# Reading a Binding Site: A Minibinder on a Roadblock/LAMTOR2 Domain Protein

Partway along the target's main binding helix sits a glycine. Having no side chain, it leaves the helix backbone open to a partner. Around it lie small alanines and threonines, a few greasy residues, and a scatter of charges. A good partner must therefore combine close packing with well-placed polar groups.

The target is a Roadblock/LAMTOR2 domain-containing protein from a Gammaproteobacteria bacterium, and the binder is an 81-residue minibinder. Structures and effects on binding alike were computed; nothing here was measured at the bench.

Target sequence: MSQKIADVLSGFIEINGVKSVALVGRDGFVIESVTTEQVDMEALGAMVATAIGTTELLGKEFNLGPLSQYLVEFDNGKVIITSVGNDILALFADADTVIGGVRFAVKKRLDELLEVL

Starting binder sequence: SVSFESLQNLVSMVAFMFDYAMKRTKNEDFKEQLVDSLSKIKDVLDELEDDRDDDKLQKKFFKYVRKFNALINKVKDDLDN

This is the structural model for those sequences.
Amino acid sequence: MSQKIADVLSGFIEINGVKSVALVGRDGFVIESVTTEQVDMEALGAMVATAIGTTELLGKEFNLGPLSQYLVEFDNGKVIITSVGNDILALFADADTVIGGVRFAVKKRLDELLEVL
Amino acid sequence: SVSFESLQNLVSMVAFMFDYAMKRTKNEDFKEQLVDSLSKIKDVLDELEDDRDDDKLQKKFFKYVRKFNALINKVKDDLDN
Repeated sequence: MSQKIADVLSGFIEINGVKSVALVGRDGFVIESVTTEQVDMEALGAMVATAIGTTELLGKEFNLGPLSQYLVEFDNGKVIITSVGNDILALFADADTVIGGVRFAVKKRLDELLEVL
Repeated sequence: SVSFESLQNLVSMVAFMFDYAMKRTKNEDFKEQLVDSLSKIKDVLDELEDDRDDDKLQKKFFKYVRKFNALINKVKDDLDN
């Protein structure tokens, strides 16, 4: 099961500019990850889940409905996070990555990821 | 390992979610579990202040954060119903 998940996640790494991809439980447990860099995945998982958790409270407070995507641009990179079932898919990409292309590629692969969960 | 300042900032975000849940839940078991869970995170942060780069302590810290997130998600789901 985790090998099938890893195979699907490898497809996300092939997206131009994407350096790391992690499938993370809503509590921060890293279900599976594929990365081209050295990453502390336990820290990544916990931090991603906590950030999403606080953002969800923002949505509840202002009646915005469920969180769909979390997109953040930093000087040196971009973070794209989307919900996958009850889990979180987090992508870390280069600063010059075109987000529209990543969102499109993610959308194409989400059904495949859901099938192996 | 991550910097101690990053861990402190993470605890601040955890505390925000804790306060939100404590003010809204009517479930006394959830309140007790939330207090216990936050206490465990703060205790490990206190230990880390003296040994900031200890990998075992940081893994323990993130484990407790994950347990808190699991609990807060249950509280959030209960509040939606």

The glycine is the target's Gly53. In the starting model, two binder helices covered the site. Helix 1 supplied mostly greasy residues: Leu10, Met13, Phe16, Met17 and Tyr20 lay along the target from Met47 to Leu57. Helix 3 was more polar. Its Lys76 hydrogen-bonded to the backbone of Gly53 and paired with Glu56, while Asn69 and Asn73 reached the loop at Arg26 and Asp27. This design was the first reference. Each candidate below is compared with the reference of its moment.

## 1. Phenylalanine 62 to tyrosine, with lysine 76 to glutamate

Both mutations fell on binder helix 3. Phe62 had packed against the target's Ala43 and Ala46. Lys76 had bonded to the Gly53 backbone, formed a salt bridge with Glu56 and packed on Leu57.

Annotation for the binder: the pair was predicted to make it bind the target worse. The reference stayed as it was. The model gave no trustworthy placement for either new side chain, so new contacts cannot be read. Placing a negative charge where a lysine had met Glu56 is a likely problem, but the two effects cannot be separated here.

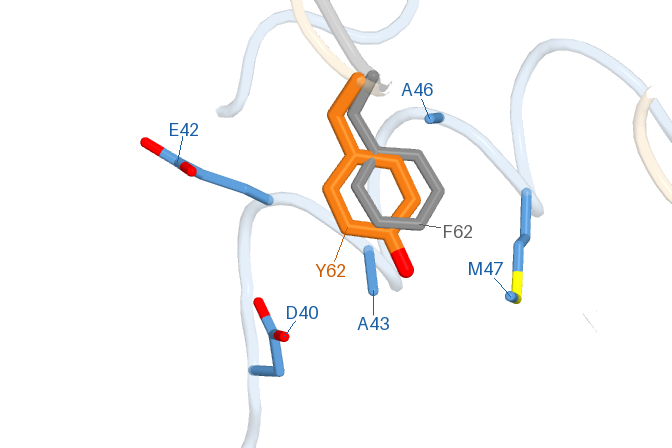
Phenylalanine 62 to tyrosine in the binder, with target residues Asp40, Glu42, Ala43, Ala46 and Met47; old side chain gray, new one orange, target blue. In every panel, a dashed line is a polar contact in that particular model; a bond that most other predictions lack is treated as absent in the text.

## 2. Methionine 13 to leucine, with asparagine 73 to leucine

Met13, on binder helix 1, had packed on the target's Thr50, Ala51 and Thr54. Asn73, on helix 3, had hydrogen-bonded through its side chain to the backbone of Arg26.

Once both mutations were made, the modelled interaction with the target was undermined, and the reference was kept. Again the new side chains had no reliable pose. Leucine cannot hydrogen-bond through its side chain, so the loss at position 73 may have mattered, though the share due to position 13 is unknown.

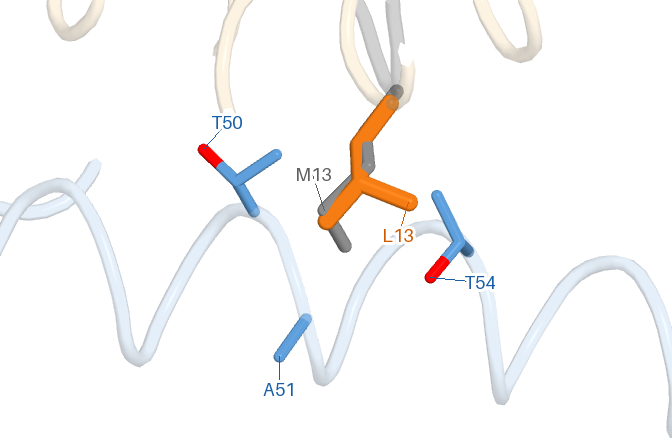
Methionine 13 to leucine in the binder, beside target residues Thr50, Ala51 and Thr54.

## 3. Asparagine 69 to glutamine

Asn69 sat mid-interface on binder helix 3. It had hydrogen-bonded to the backbone of the target's Asp27 and to Thr50, and had packed on Asp27.

Predicted binding to the target after asparagine 69 to glutamine: reduced, tentatively. The reference did not change. Glutamine carries the same amide group on a longer chain, so length, rather than polarity, is the likely difference. The uncertain pose leaves that as an inference.

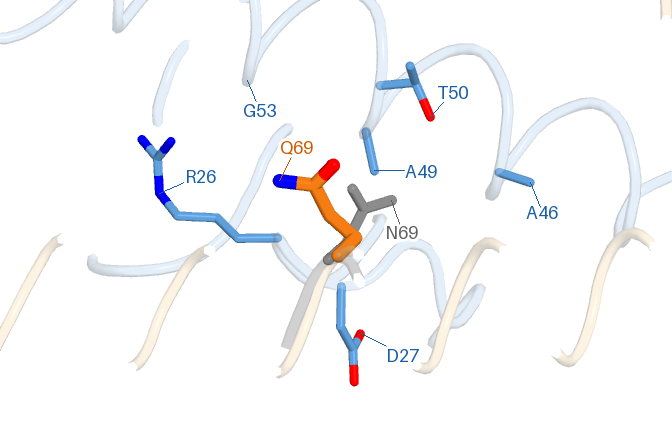
Asparagine 69 to glutamine in the binder, with target residues Arg26, Asp27, Ala46, Ala49, Thr50 and Gly53.

## 4. Lysine 59 to arginine

Lys59, near the start of binder helix 3, had formed a salt bridge with the target's Glu42.

Basically, lysine 59 to arginine was predicted to push binding upward, and the candidate became the new reference. Arg59 bridged both Asp40 and Glu42 and also packed on Glu42. Nearby, the binder's Arg66 gained a salt bridge with Glu42, Phe62 packed on that residue, and the backbone of Ser1 hydrogen-bonded to Asp40. Arginine's broader charged group probably suited a patch with two acids.

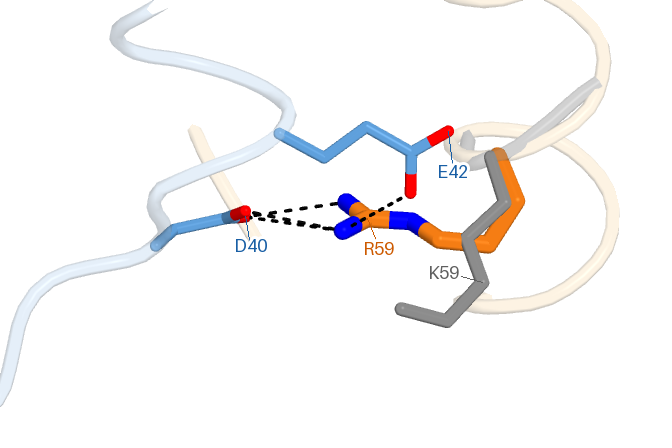
Lysine 59 to arginine in the binder, facing target residues Asp40 and Glu42.

## 5. Serine 6 to methionine

Ser6, early in binder helix 1, had made only marginal contact with the target's Met47.

Annotation for the binder: serine 6 to methionine was predicted to make it bind the target worse, so the Arg59 design remained the reference. Met6 did pack on Met47, but the binder's Val2 lost its own packing there, and Phe62 lost its contact with Glu42. The larger side chain seems to have displaced a neighbor instead of adding to it.

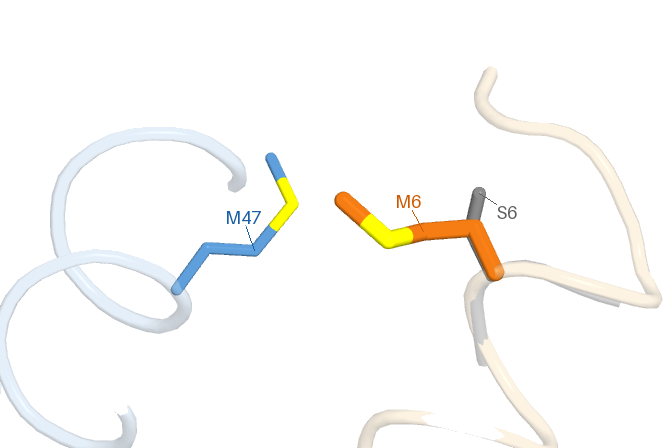
Serine 6 to methionine in the binder, with target residue Met47.

## 6. Valine 2 to glutamine, with tyrosine 20 to tryptophan

Val2, in the binder's leading loop, had packed on the target's Met47. Tyr20, on helix 1, had packed on Leu57.

Once both mutations were made, the interaction with the target was predicted to be strengthened, and both were carried forward. Gln2 packed on Ala43 and Met47. Trp20 packed on Leu57 and Lys60 and hydrogen-bonded to Glu61, while the binder's Lys76 also came to pack on Lys60. Two contacts with the acidic patch, from Ser1 and Phe62, disappeared. Tryptophan's larger aromatic surface probably helped, but the pair was not separated.

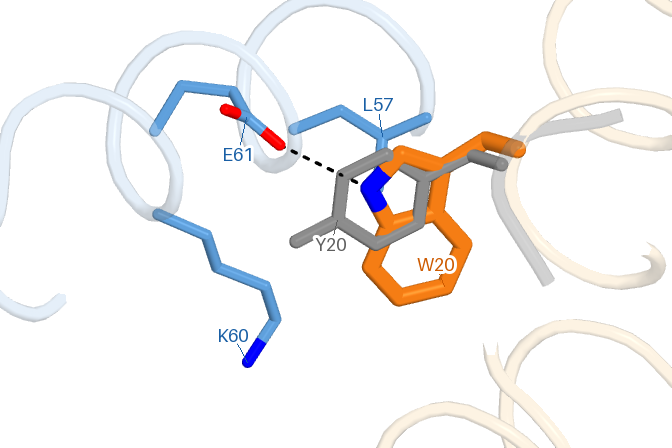
Tyrosine 20 to tryptophan in the binder, with target residues Leu57, Lys60 and Glu61.

## 7. Tryptophan 20 to glutamine, with asparagine 69 to arginine

Trp20 held the contacts just described with Leu57, Lys60 and Glu61. Asn69 still hydrogen-bonded to Thr50 and the Asp27 backbone, and packed on Asp27.

Predicted binding to the target after the two mutations: greatly reduced, tentatively. The reference stayed. Neither new side chain was placed with confidence. Glutamine lacks the aromatic surface of tryptophan, and arginine is much bulkier than asparagine; either change could have contributed.

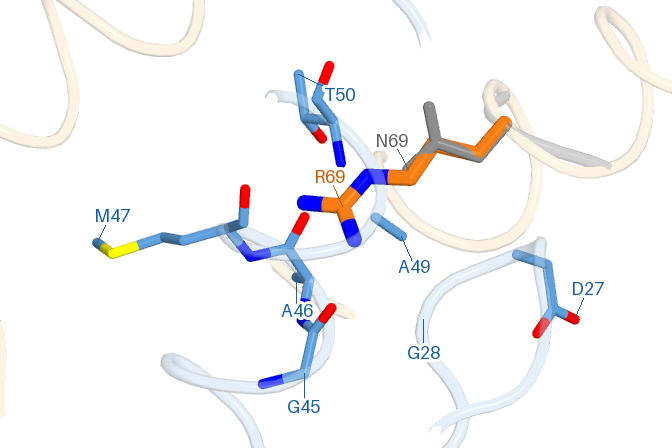
Asparagine 69 to arginine in the binder, the variant laid onto the earlier design's pose, with target residues Asp27, Gly28, Gly45, Ala46, Met47, Ala49 and Thr50.

## 8. Methionine 17 to glutamine

Met17, in the middle of binder helix 1, had packed on the target's Thr50, Gly53, Thr54 and Leu57.

Basically, methionine 17 to glutamine was predicted to push binding strongly upward, and it entered the reference. Gln17 kept packing on Gly53, Thr54 and Leu57, and its side chain gained hydrogen bonds to Thr54 and to the backbone of Thr50. Phe62 packed on Glu42 again, while Met13 lost its contact with Thr54. The likely benefit is an amide that meets polar groups without giving up most of the packing.

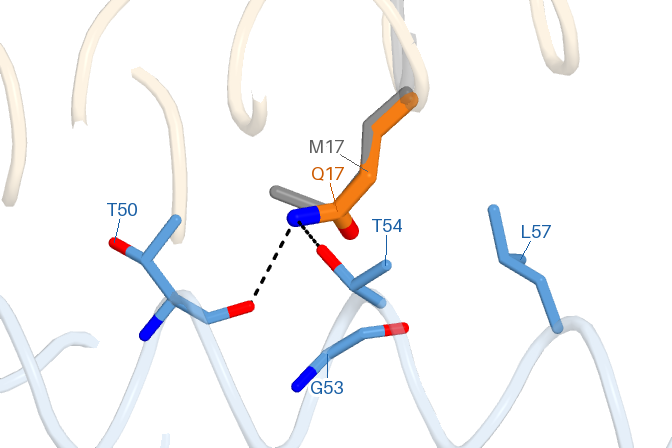
Methionine 17 to glutamine in the binder, with target residues Thr50, Gly53, Thr54 and Leu57.

## 9. Aspartate 43 to serine, with asparagine 73 to leucine

Asp43, on binder helix 2, had no steady contact with the target. In the current reference, Asn73 hydrogen-bonded to both the side chain and the backbone of Arg26, and packed on it.

Annotation for the binder: the pair was predicted to make it bind the target far worse, so neither was kept. Ser43 also had no steady contact. Leu73 packed on Arg26 and Asp27 but made no hydrogen bonds. Elsewhere, Met13 lost Thr50, and Arg66 lost Asp27 and Phe29 while packing on Glu42. The missing polar contacts at 73 are a plausible cause, though the pairing prevents a firm assignment.

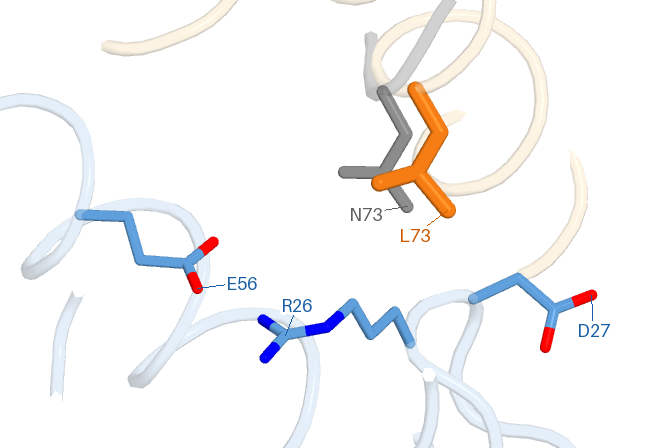
Asparagine 73 to leucine in the binder, with target residues Arg26, Asp27 and Glu56.

## 10. Arginine 24 to leucine, with alanine 70 to leucine

Arg24, toward the end of binder helix 1, had formed a salt bridge with the target's Glu61. Ala70, on helix 3, had only grazed Asp27.

Once both mutations were made, the predicted interaction with the target was undermined, and the Gln17 design remained the reference. Leu24 made no steady contact, and Leu70 touched Asp27 as lightly as alanine had. Losing a charge opposite Glu61 is the clearer change, but its share was not isolated.

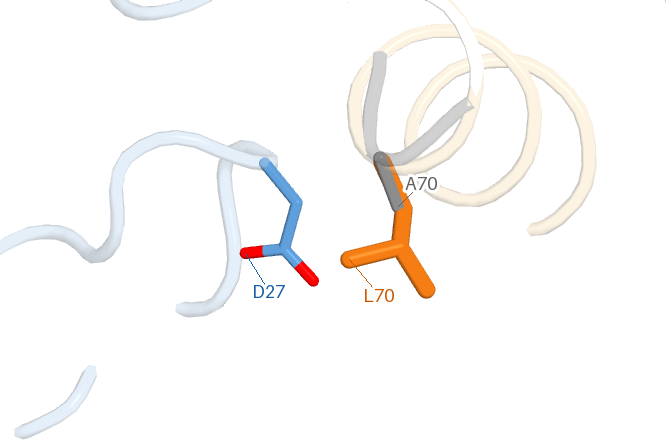
Alanine 70 to leucine in the binder, with target residue Asp27.

## 11. Glutamine 2 to methionine, with arginine 59 to glutamine

In the reference, Gln2 hydrogen-bonded to the target's Asp40 and packed on Ala43 and Met47. Arg59 formed salt bridges with Asp40 and Glu42.

Predicted binding to the target after both mutations: greatly reduced, tentatively. The reference was unchanged. Met2 kept its packing but lost the hydrogen bond, while Gln59 packed on Glu42 without a salt bridge. Both mutations removed polar contacts to the acidic patch, which probably explains at least part of the drop.

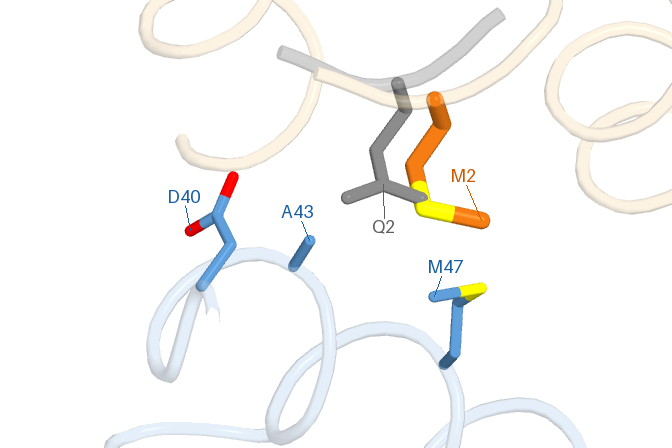
Glutamine 2 to methionine in the binder, from the paired candidate, with target residues Asp40, Ala43 and Met47.

## 12. Glutamine 2 to methionine

Here the loop mutation stood alone. Gln2 had the same contacts as before: a hydrogen bond to Asp40 and packing on Ala43 and Met47.

Basically, glutamine 2 to methionine was predicted to push binding downward, and Gln2 stayed. Met2 again packed on Ala43 and Met47 without reaching Asp40 through a hydrogen bond, and Phe62 lost its packing on Glu42. Since the local packing survived, the lost polar contact is the likelier reason.

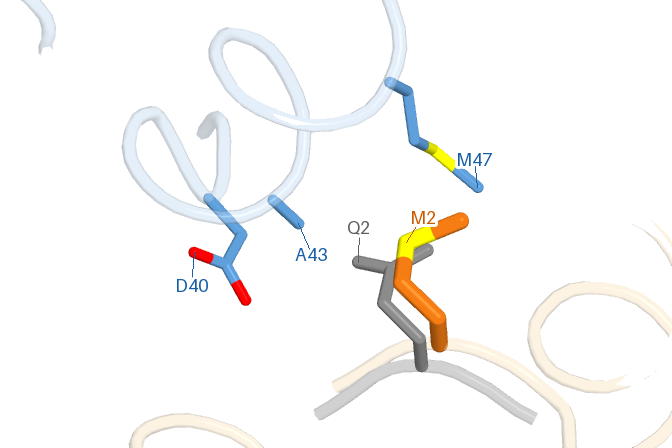
Glutamine 2 to methionine in the binder, as a single mutation, with target residues Asp40, Ala43 and Met47.

## 13. Lysine 76 to glutamate

This mutation, first seen beside a change at 62, now stood alone. Lys76 hydrogen-bonded to the Gly53 backbone, formed a salt bridge with Glu56, and packed on Leu57 and Lys60.

Annotation for the binder: lysine 76 to glutamate was predicted to make it bind the target far worse, and Lys76 was retained. Glu76 lay close to the like-charged Glu56, and the binder's Asp77 lost its salt bridge with Arg26. Repulsion in place of attraction is the probable reason.

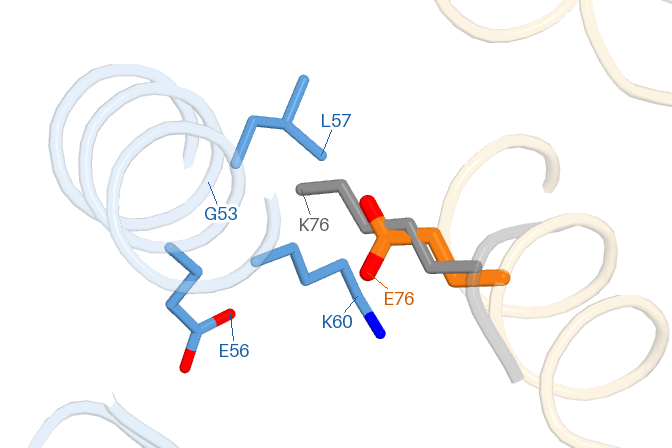
Lysine 76 to glutamate in the binder, with target residues Gly53, Glu56, Leu57 and Lys60.

## 14. Arginine 59 to glutamine

Arg59 bridged the target's Asp40 and Glu42, as before.

Once arginine 59 to glutamine was made, the predicted interaction with the target was undermined, so Arg59 stayed in the reference. Gln59 still packed on Glu42, but an uncharged amide cannot form a salt bridge. Positions 2 and 59 had now each shown a predicted loss on their own, consistent with the larger loss when both changed.

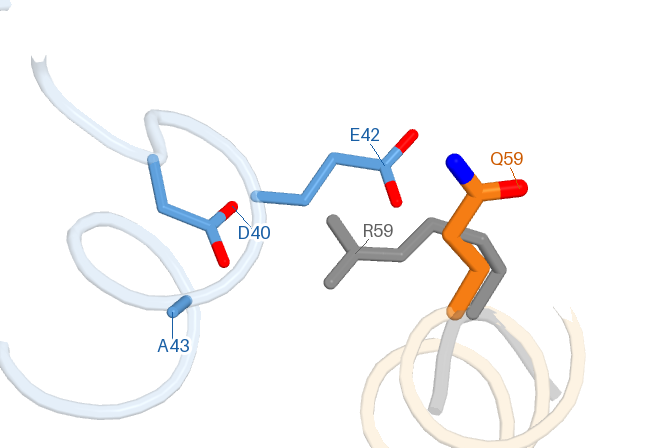
Arginine 59 to glutamine in the binder, with target residues Asp40, Glu42 and Ala43.

## 15. Asparagine 73 to serine

Asn73 hydrogen-bonded to the side chain and backbone of the target's Arg26 and packed on it.

Predicted binding to the target after asparagine 73 to serine: sharply reduced, tentatively. The reference kept its asparagine. Ser73 had only slight contact with Arg26. Serine is polar but shorter, so it probably fell short of what asparagine could reach.

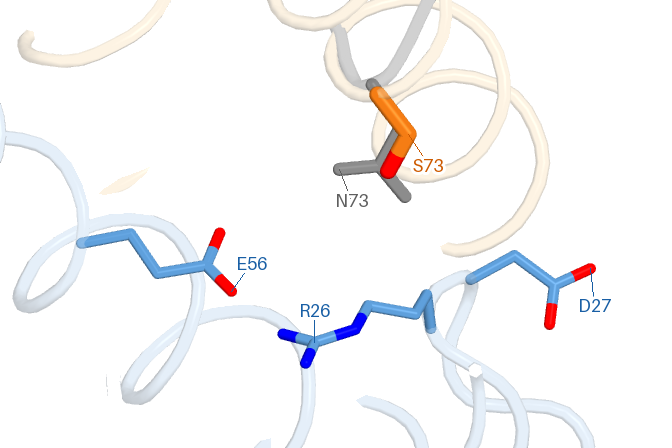
Asparagine 73 to serine in the binder, with target residues Arg26, Asp27 and Glu56.

## 16. Leucine 10 to phenylalanine

Leu10, on binder helix 1, packed on the target's Met47 and Thr50.

Basically, leucine 10 to phenylalanine was predicted to push binding far downward, and it was not adopted. Phe10 packed on the same two residues, so the local contacts do not explain the result. The changes appeared elsewhere: Met13 lost Thr50, and Arg59 lost both salt bridges. The bulkier ring may have disturbed the fit around it.

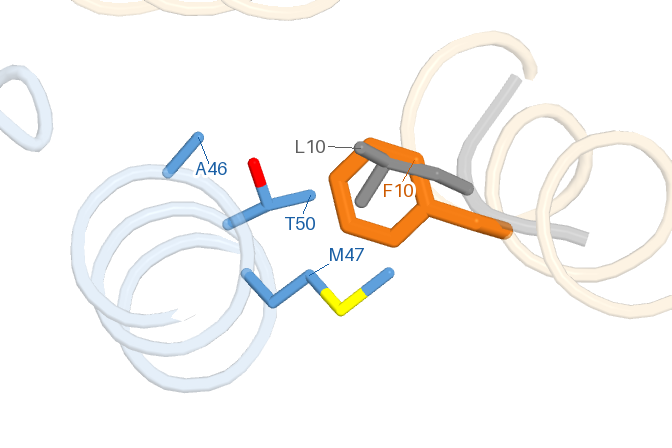
Leucine 10 to phenylalanine in the binder, with target residues Ala46, Met47 and Thr50.

## 17. Tryptophan 20 to isoleucine

Trp20 packed on the target's Leu57 and Lys60 and hydrogen-bonded to Glu61.

Annotation for the binder: tryptophan 20 to isoleucine was predicted to make it bind the target far worse, so the reference stood. Ile20 packed only on Leu57. Phe16 also lost Leu57, and Lys76 lost its packing on Lys60. Isoleucine is greasy, but it has neither the aromatic surface nor the hydrogen-bonding ability of tryptophan.

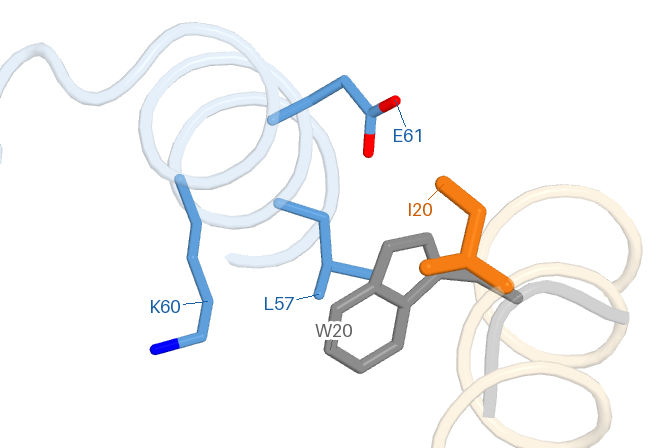
Tryptophan 20 to isoleucine in the binder, with target residues Leu57, Lys60 and Glu61.

## The best design and its lessons

The best design was the one reached with methionine 17 to glutamine. It carried Gln2, Gln17, Trp20 and Arg59, and was predicted to bind far better than the starting design.

Final binder sequence: SQSFESLQNLVSMVAFQFDWAMKRTKNEDFKEQLVDSLSKIKDVLDELEDDRDDDKLQRKFFKYVRKFNALINKVKDDLDN

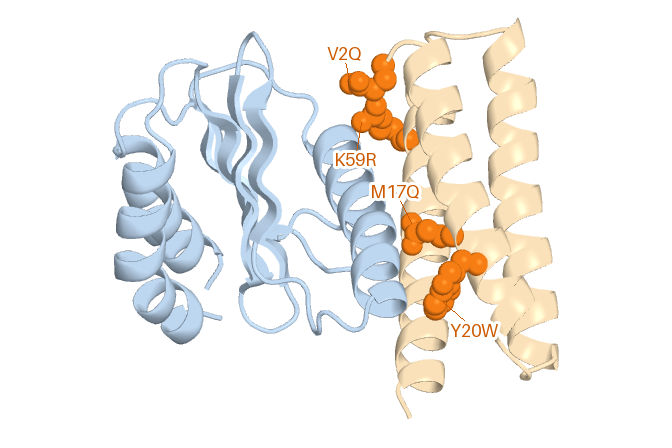
The whole final complex, target pale blue and binder pale orange, with side chains that differ from the start as orange spheres.

What does this target want from a binder? At its acidic patch, Asp40 and Glu42, the predictions favored arginine at position 59 over lysine or glutamine. They also favored glutamine over methionine at position 2; its advantage over valine was seen only alongside Trp20.

Along the central helix, they favored a side chain at position 17 that both packs and hydrogen-bonds: glutamine over methionine. Leucine suited position 10 better than phenylalanine, and serine suited position 6 better than methionine, so extra bulk was no safe gain. Near Leu57, Lys60 and Glu61, a broad aromatic with polar ability was favored at position 20. Tryptophan beat isoleucine directly, while its comparisons with tyrosine and glutamine involved second mutations.

On helix 3, position 76 called for a positive charge beside Glu56, and glutamate there should be avoided. Asparagine was favored at 69 over the longer glutamine, and at 73 over the shorter serine. Leucine at 73 also fared poorly, but only in pairs.

Keeping Phe62, Met13 and Arg24 is the cautious choice, since their replacements were tested only in company. Phe16, Arg66, Asp77 and Asp80 make modelled contacts too, but were never varied, so their importance remains open. Overall, the predictions favor matching each charge and polar group while preserving the close fit around it.